# Tuning an antibody Fv against a Burkholderia glumae response regulator

A tryptophan on one helix was the landmark of this site on a Burkholderia glumae response regulator, with arginines and aspartates nearby and a proline-containing loop alongside. All structures and outcomes here were computed, and none was measured.

Target: MNGQRTWICSGRKFSRAAARPVKVLVVDDDSDSADVAVIYLALMGIEARANKSSRETLAEFRLFAPDVVLLDINMPDLNGFDVARWLRGSTPAQNTVIVAYTCEAWEEIEACAVDAGFDGYFQKASEPALLVRFLKGYEKAGSVDER

Starting Fv: VH: EVQLVQSGAEVKKPGASVKVSCKASGYTNKWSSFYWVRQAPGQGLEWIGEISQYNGNTNFNEKFKSRATLTVDTSTSTAYLELSSLRSEDTAVYYCARDSSLAYWGQGTLVTVSS VL: DIQMTQSPSSLSASVGDRVTITCKASQNVYNVLAWFQQKPGKAPKGLIRSAKTLLSGVPSRFSGSGSGTDFTLTISSLQPEDFATYYCQQNFELPTTFGQGTKVEIK

Here is the predicted structure of the unmutated complex.
Amino acid sequence: MNGQRTWICSGRKFSRAAARPVKVLVVDDDSDSADVAVIYLALMGIEARANKSSRETLAEFRLFAPDVVLLDINMPDLNGFDVARWLRGSTPAQNTVIVAYTCEAWEEIEACAVDAGFDGYFQKASEPALLVRFLKGYEKAGSVDER
Amino acid sequence: EVQLVQSGAEVKKPGASVKVSCKASGYTNKWSSFYWVRQAPGQGLEWIGEISQYNGNTNFNEKFKSRATLTVDTSTSTAYLELSSLRSEDTAVYYCARDSSLAYWGQGTLVTVSS
Amino acid sequence: DIQMTQSPSSLSASVGDRVTITCKASQNVYNVLAWFQQKPGKAPKGLIRSAKTLLSGVPSRFSGSGSGTDFTLTISSLQPEDFATYYCQQNFELPTTFGQGTKVEIK
Repeated sequence: MNGQRTWICSGRKFSRAAARPVKVLVVDDDSDSADVAVIYLALMGIEARANKSSRETLAEFRLFAPDVVLLDINMPDLNGFDVARWLRGSTPAQNTVIVAYTCEAWEEIEACAVDAGFDGYFQKASEPALLVRFLKGYEKAGSVDER
Repeated sequence: EVQLVQSGAEVKKPGASVKVSCKASGYTNKWSSFYWVRQAPGQGLEWIGEISQYNGNTNFNEKFKSRATLTVDTSTSTAYLELSSLRSEDTAVYYCARDSSLAYWGQGTLVTVSS
Repeated sequence: DIQMTQSPSSLSASVGDRVTITCKASQNVYNVLAWFQQKPGKAPKGLIRSAKTLLSGVPSRFSGSGSGTDFTLTISSLQPEDFATYYCQQNFELPTTFGQGTKVEIK
């Protein structure tokens, strides 16, 4: 069972039209970490963008309209819990999956993450192949073609 | 229960410095910042700056950047605002707050600067 | 800097009245707007975050609406304890800025 460094903490799913790739926004002030994640996701057929400013996340979210946001916790201006609360207060984000993507241990962040509306947790040091599998678990099966 | 308890009122002369403390208890989000806001008598609210409890990063209102110093003692969950080169127009109630939406506020510290 | 302008500057109302306060931002702040209540001689108290989300312990007669540049705080049935000055705040862009306040007086 490869879920040791991951947690699912909600039943929220995303859906998409079958013709387009899954869209992932990576929010992380560490540009090297964000860029590596974006490159890997792109190799796996996922459309990904990096956003390195916690305050600009709402603007980028509305422009990009991601299915999933990978959101770092420890950021210099606004922390990931603040950003998640802002996203959840936005009507377009109701079906968007928000995943804590961080070096912080789950037991340290769990209460704040659940309160802020995170749907899951993926520890940054984990294998990249696990990330793609983890994110695919949030996709609503079979419902994409109904619209 | 979240509580922010600030140090007591101060009376200072122009040119002096003041250091206001803010001790937080019952607050679980250690990644959030301490925010400092002041209110001159009969006036509105003015943001001074903020400091992250987690990593010590600061942001300042440019108006105060050259005179304000923000620090935090993580072991006691206590933030400090030091404002130097005081002027009479610095007379105000100084507040600390927590969360980016300023959900929790201290009771305020009156700083009076008079010649 | 983003200027926050509140309307009205003051108002008088009777207990039981529906009270509406507006806040306009000079630029799009999305939903990054908070509302506060300040009673005379007291520290401000948070009411609403993210334009619409009521903070814990705040009576349900308070509500927030709006996004972008136009925001509203509503008190559905004014109570004697609601005599206070109300402020809005944007934190979308630094420096975070406040409206000038709206004083609510009860007749």

Numbering runs sequentially along each chain. Initially, heavy-chain W31 lay among target I73, N79, F81, E104 and I109, CDR-H2 followed the target's N74–D77 loop, and light-chain V32 rested on the landmark, target W86. Each design was compared with its parent, the best design up to that point.

## Heavy-chain S52N

S52 in CDR-H2 had no steady target contact. With asparagine there, the design ranked far higher and became the parent. N52 only grazed target M75 and P76, but heavy-chain N55 gained a hydrogen bond to the M75 backbone, while heavy-chain N29 and W31 picked up target F81 and N74, respectively. The benefit probably came from better seating of the surrounding loops.

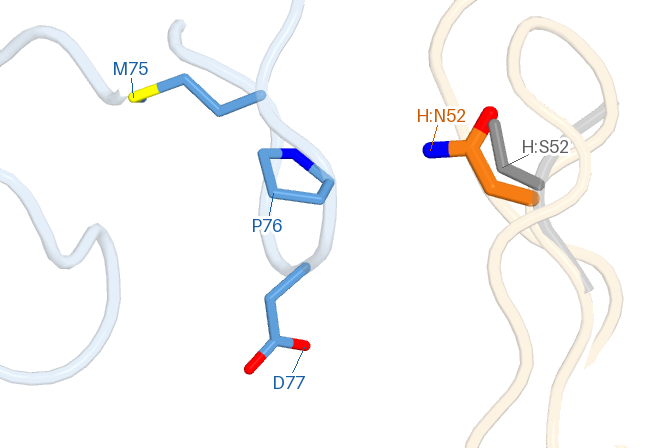
Heavy-chain S52N beside target M75, P76 and D77, with the old side chain gray, the new one orange and target residues blue. The close-ups each come from a single predicted structure, whose polar contacts are dashed; the discussion ignores those that don't recur across predictions.

## Heavy-chain N55V/D99I and light-chain N91L

Heavy-chain N55 hydrogen-bonded to target N74 and the M75 backbone. D99 in CDR-H3 formed a salt bridge with target R85, near the like-charged D82. Light-chain N91 hydrogen-bonded to target R55.

The design ranked far lower, with no reliable docking prediction. Aliphatic side chains cannot make those polar bonds, a plausible cause, though no single change could be blamed.

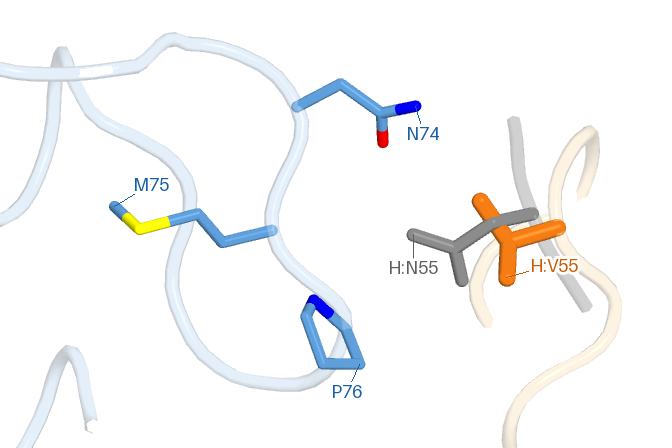
Heavy-chain N55V on the parent's pose, with target N74, M75 and P76.

## Heavy-chain N59Q

N59 in CDR-H2 hydrogen-bonded to target D77. Lengthening it left the ranking about level, and the parent stayed. Q59 barely reached D77, suggesting that this bond contributed little.

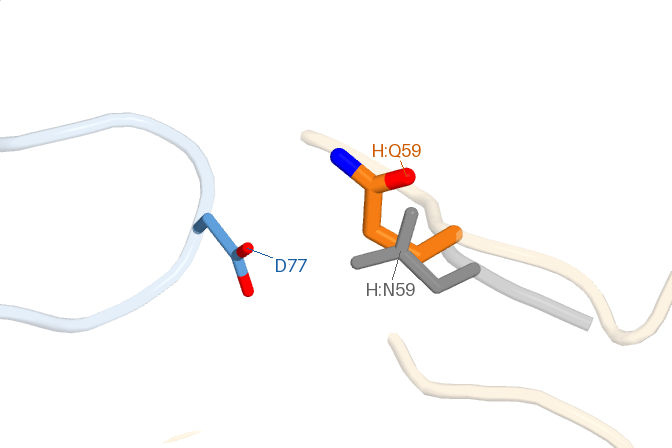
Heavy-chain N59Q near target D77.

## Light-chain Y30R

Y30 in CDR-L1 lay across target L58, A59 and R62. Arginine sent the design far down the ranking, and its placement became uncertain. A positive charge likely suited neither the nonpolar patch nor the neighboring R62.

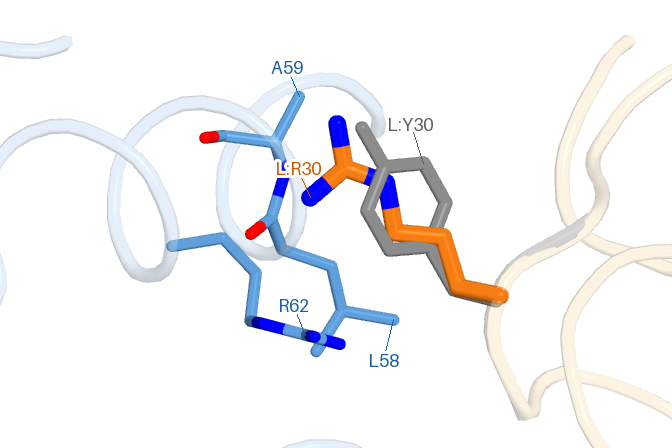
Light-chain Y30R on the parent's pose, with target L58, A59 and R62.

## Heavy-chain Y54F/N55D

Y54 in CDR-H2 leaned on target N74 and hydrogen-bonded to E104, while N55 bonded to target N74 and the M75 backbone. This pair ranked far lower and yielded no convincing complex. Both changes removed hydrogen-bond donors, and aspartate added negative charge near an acidic surface. Either might have mattered.

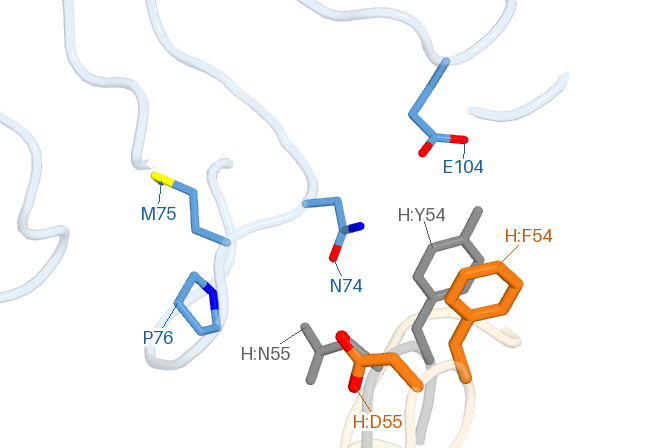
Heavy-chain Y54F/N55D on the parent's pose, with target N74, M75, P76 and E104.

## Heavy-chain Y54F and light-chain S50R/F92H

Heavy-chain Y54 contacted target N74 and E104. Light-chain S50 skimmed target R85, W86 and G89, and light-chain F92 brushed R55.

Again the design ranked far lower, without a dependable pose. Arginine may have been repelled by target R85. Y54F also fell under suspicion, but it was never tested alone.

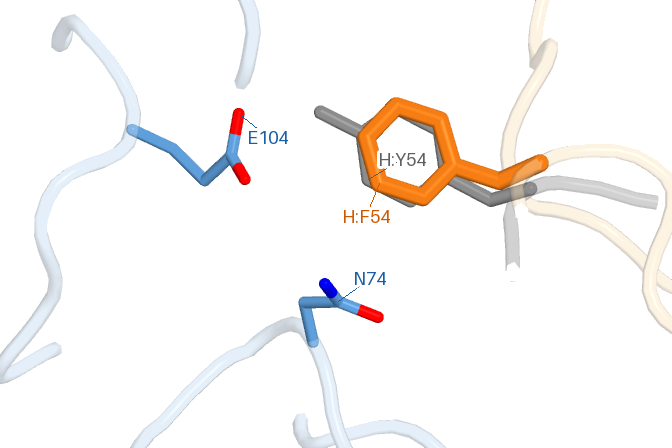
Heavy-chain Y54F on the parent's pose, with target N74 and E104.

## Heavy-chain N57Y and light-chain F92L

Heavy-chain N57 sat against target P76 and hydrogen-bonded to its backbone, while light-chain F92 hardly touched target R55. The combination ranked higher and became the parent.

Y57 gave up the bond but still covered P76, and L92 made only glancing contact with R55 and W86. Aromatic rings pack well against proline, which could explain the gain, although the changes were not separated.

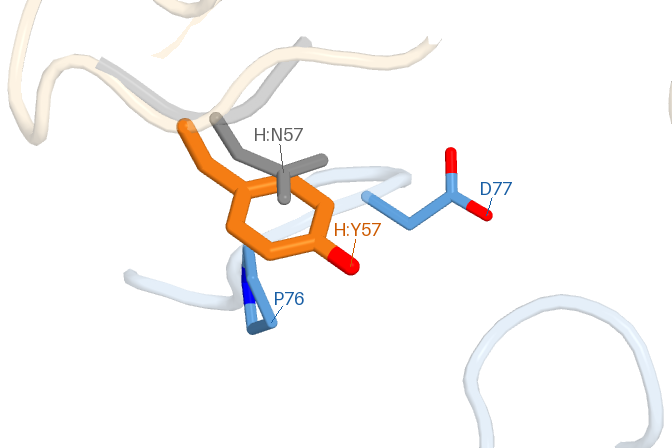
Heavy-chain N57Y beside target P76 and D77.

## Heavy-chain S100A

S100 in CDR-H3 touched and hydrogen-bonded to target D82. Alanine ranked about the same and was not kept. A100 packed against D82 and W86, while heavy-chain D99 lost its salt bridge with target R85. Nonpolar contact may have offset the missing polar interactions.

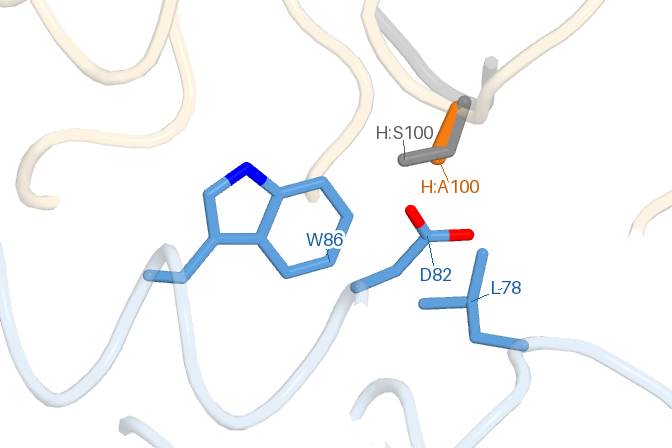
Heavy-chain S100A among target L78, D82 and W86.

## Heavy-chain N52Q/S100A and light-chain N31H

Heavy-chain N52 skirted target M75, P76 and D77, and S100 bonded to D82. Light-chain N31 hydrogen-bonded to the backbone of target W86 and G89. The ranking hardly moved, so the parent remained.

Q52 reached the M75 and D77 backbone with hydrogen bonds and packed on P76, and A100 stayed against D82. H31 contacted L58, G89 and S90 and bonded to the W86 and S90 backbone. Heavy-chain Y54 lost target E104, and D99 lost its R85 salt bridge. Gains and losses apparently balanced.

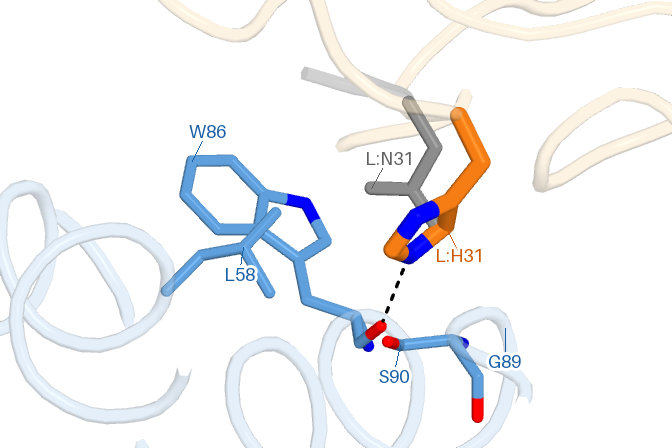
Light-chain N31H among target L58, W86, G89 and S90.

## Heavy-chain S100A and light-chain N31H

These changes again replaced heavy-chain S100, bonded to target D82, and light-chain N31, bonded to the W86 and G89 backbone, but left heavy-chain N52 in place. The result ranked far lower, with no trustworthy pose. Since S100A alone had been neutral, histidine looked costly in this setting, and Q52 had seemingly compensated in the previous design.

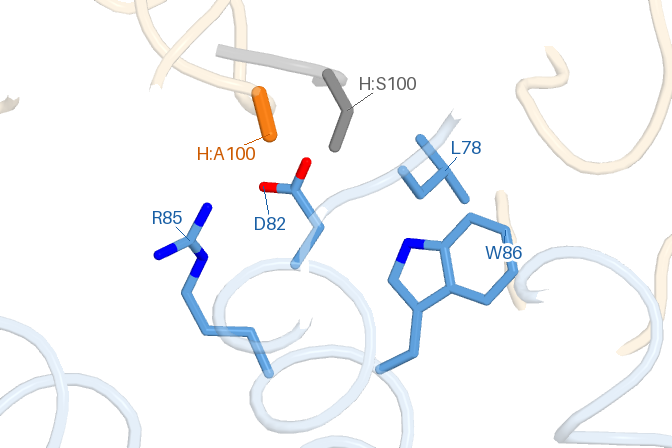
Heavy-chain S100A on the parent's pose, with target L78, D82, R85 and W86.

## Heavy-chain E50D/N52Q/S100A

E50 formed a salt bridge with target R55 but sat close to the like-charged D77. N52 grazed the target's M75–D77 stretch, and S100 bonded to D82. This design ranked higher and took over as parent.

D50 had no steady contact. Q52 bonded to the M75 and D77 backbone and packed against P76 and D77. A100 contacted D82 and W86, bonding to D82 through its own backbone. Light-chain N91 also gained W86, while heavy-chain Y54 lost E104, so that bond was evidently dispensable here. Less repulsion from D77 and glutamine's longer reach may both have helped.

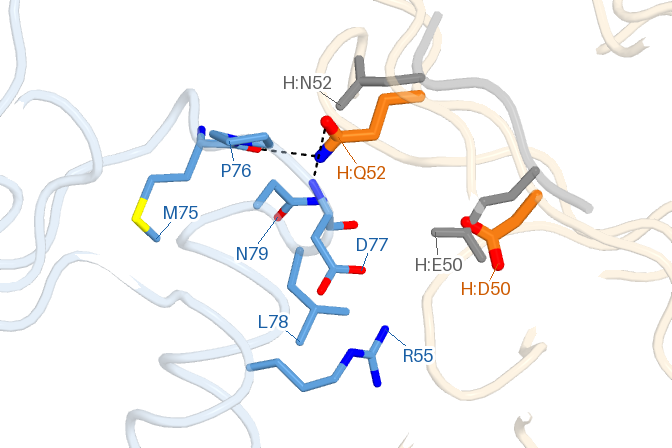
Heavy-chain N52Q/E50D with target R55, M75, P76, D77, L78 and N79.

## Heavy-chain S32Q

S32 in CDR-H1 barely met target N79. Glutamine ranked lower and made no closer contact. Heavy-chain W31 traded packing on target N74 for a hydrogen bond, N55 lost its N74 bond, and N29 left target F81. The larger side chain probably disturbed its neighbors.

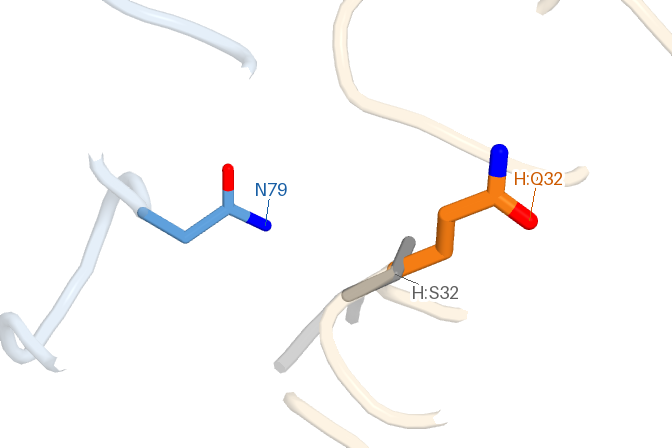
Heavy-chain S32Q near target N79.

## Light-chain Y30M/N31I

Y30 covered target L58, A59 and R62, and N31 bonded to the W86 and G89 backbone. The pair ranked level with the parent and was not adopted.

M30 retained L58 and A59, while I31 packed on L58, W86 and G89. Heavy-chain A100 and light-chain N91 lost their W86 packing. Hydrophobic contact seemed able to substitute for the backbone bonds.

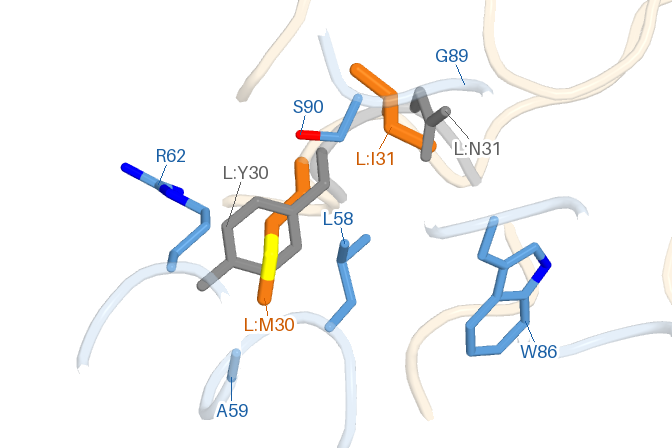
Light-chain N31I/Y30M with target L58, A59, R62, W86, G89 and S90.

## Heavy-chain S33L/Y57M and light-chain Y30F

Heavy-chain S33 brushed target D77, and Y57 covered P76 and D77. Light-chain Y30 lay on target L58, A59 and R62. Together, the changes ranked lower.

F30 preserved those contacts, M57 held only P76, and L33 grazed D77 and L78. Heavy-chain N29, W31 and Q52 lost packing on target C112, E108 and P76, respectively. That pattern pointed toward the heavy-chain changes, without proving it.

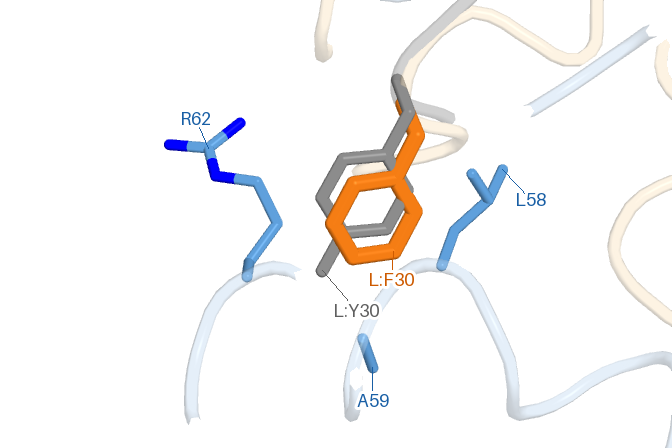
Light-chain Y30F against target L58, A59 and R62.

## Heavy-chain Y54K/A100L

Y54 rested on target N74, while A100 packed on D82 and W86 and made a backbone bond to D82. The design placed below its parent.

K54 scarcely touched N74 or E104, and L100 kept the packing but lost the bond. Heavy-chain Y57 and N59 gained packing on target M75 and D77, but Q52 lost its P76 and D77 packing and N29 left F81. Either the missing ring or leucine's bulk could have been responsible.

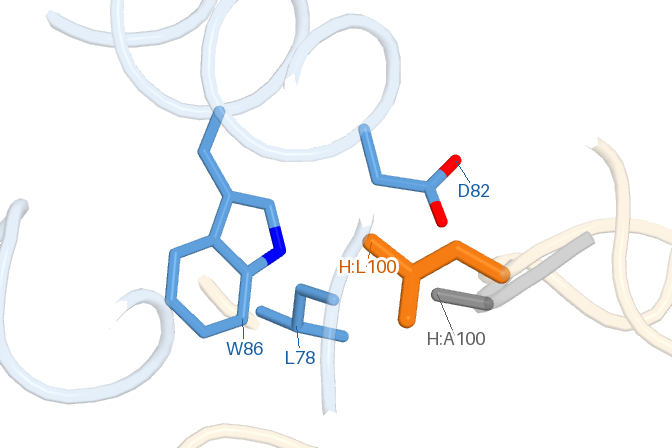
Heavy-chain A100L among target L78, D82 and W86.

## The final design and what the predictions favor

The best design carried heavy-chain E50D/S52Q/N57Y/S100A and light-chain F92L. It ranked far higher than the start, with a confidently predicted interface.

Final Fv: VH: EVQLVQSGAEVKKPGASVKVSCKASGYTNKWSSFYWVRQAPGQGLEWIGDIQQYNGYTNFNEKFKSRATLTVDTSTSTAYLELSSLRSEDTAVYYCARDASLAYWGQGTLVTVSS VL: DIQMTQSPSSLSASVGDRVTITCKASQNVYNVLAWFQQKPGKAPKGLIRSAKTLLSGVPSRFSGSGSGTDFTLTISSLQPEDFATYYCQQNLELPTTFGQGTKVEIK

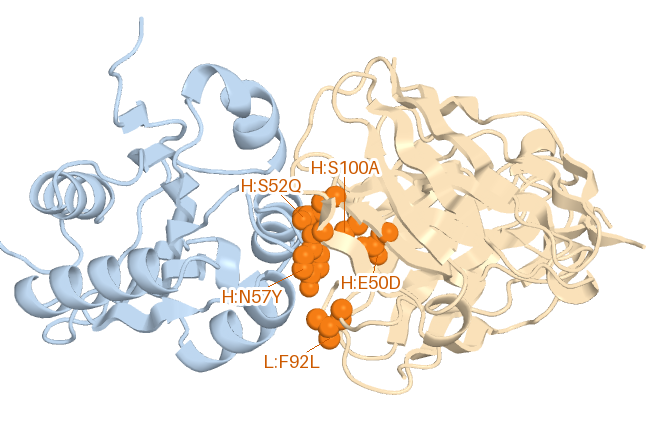
The final complex, with the target pale blue, the binder pale orange and side chains that differ from the start as orange spheres.

On the heavy chain, the predictions favored a design with W31 against the target's I73/F81/I109 patch and K30 paired with target E108, though neither was varied. Along the target's N74–D77 loop, they favored amides at heavy-chain 52 and 55 for hydrogen bonding, and tyrosines at 54 and 57 for packing. Small residues suited heavy-chain 32 and 100, and the shorter acid at 50 may have eased repulsion from target D77.

On the light chain, position 30 suited an uncharged side chain able to cover target L58 and A59. Position 31 accepted asparagine, or isoleucine alongside M30, while V32 and N91 held target W86 and R55.

The clearest things to avoid were arginine at light-chain 30, glutamine at heavy-chain 32, and histidine at light-chain 31 without heavy-chain Q52. Replacing heavy-chain Y54 or N55, or stripping several polar contacts at once, also looked risky, although that evidence came only from combined changes.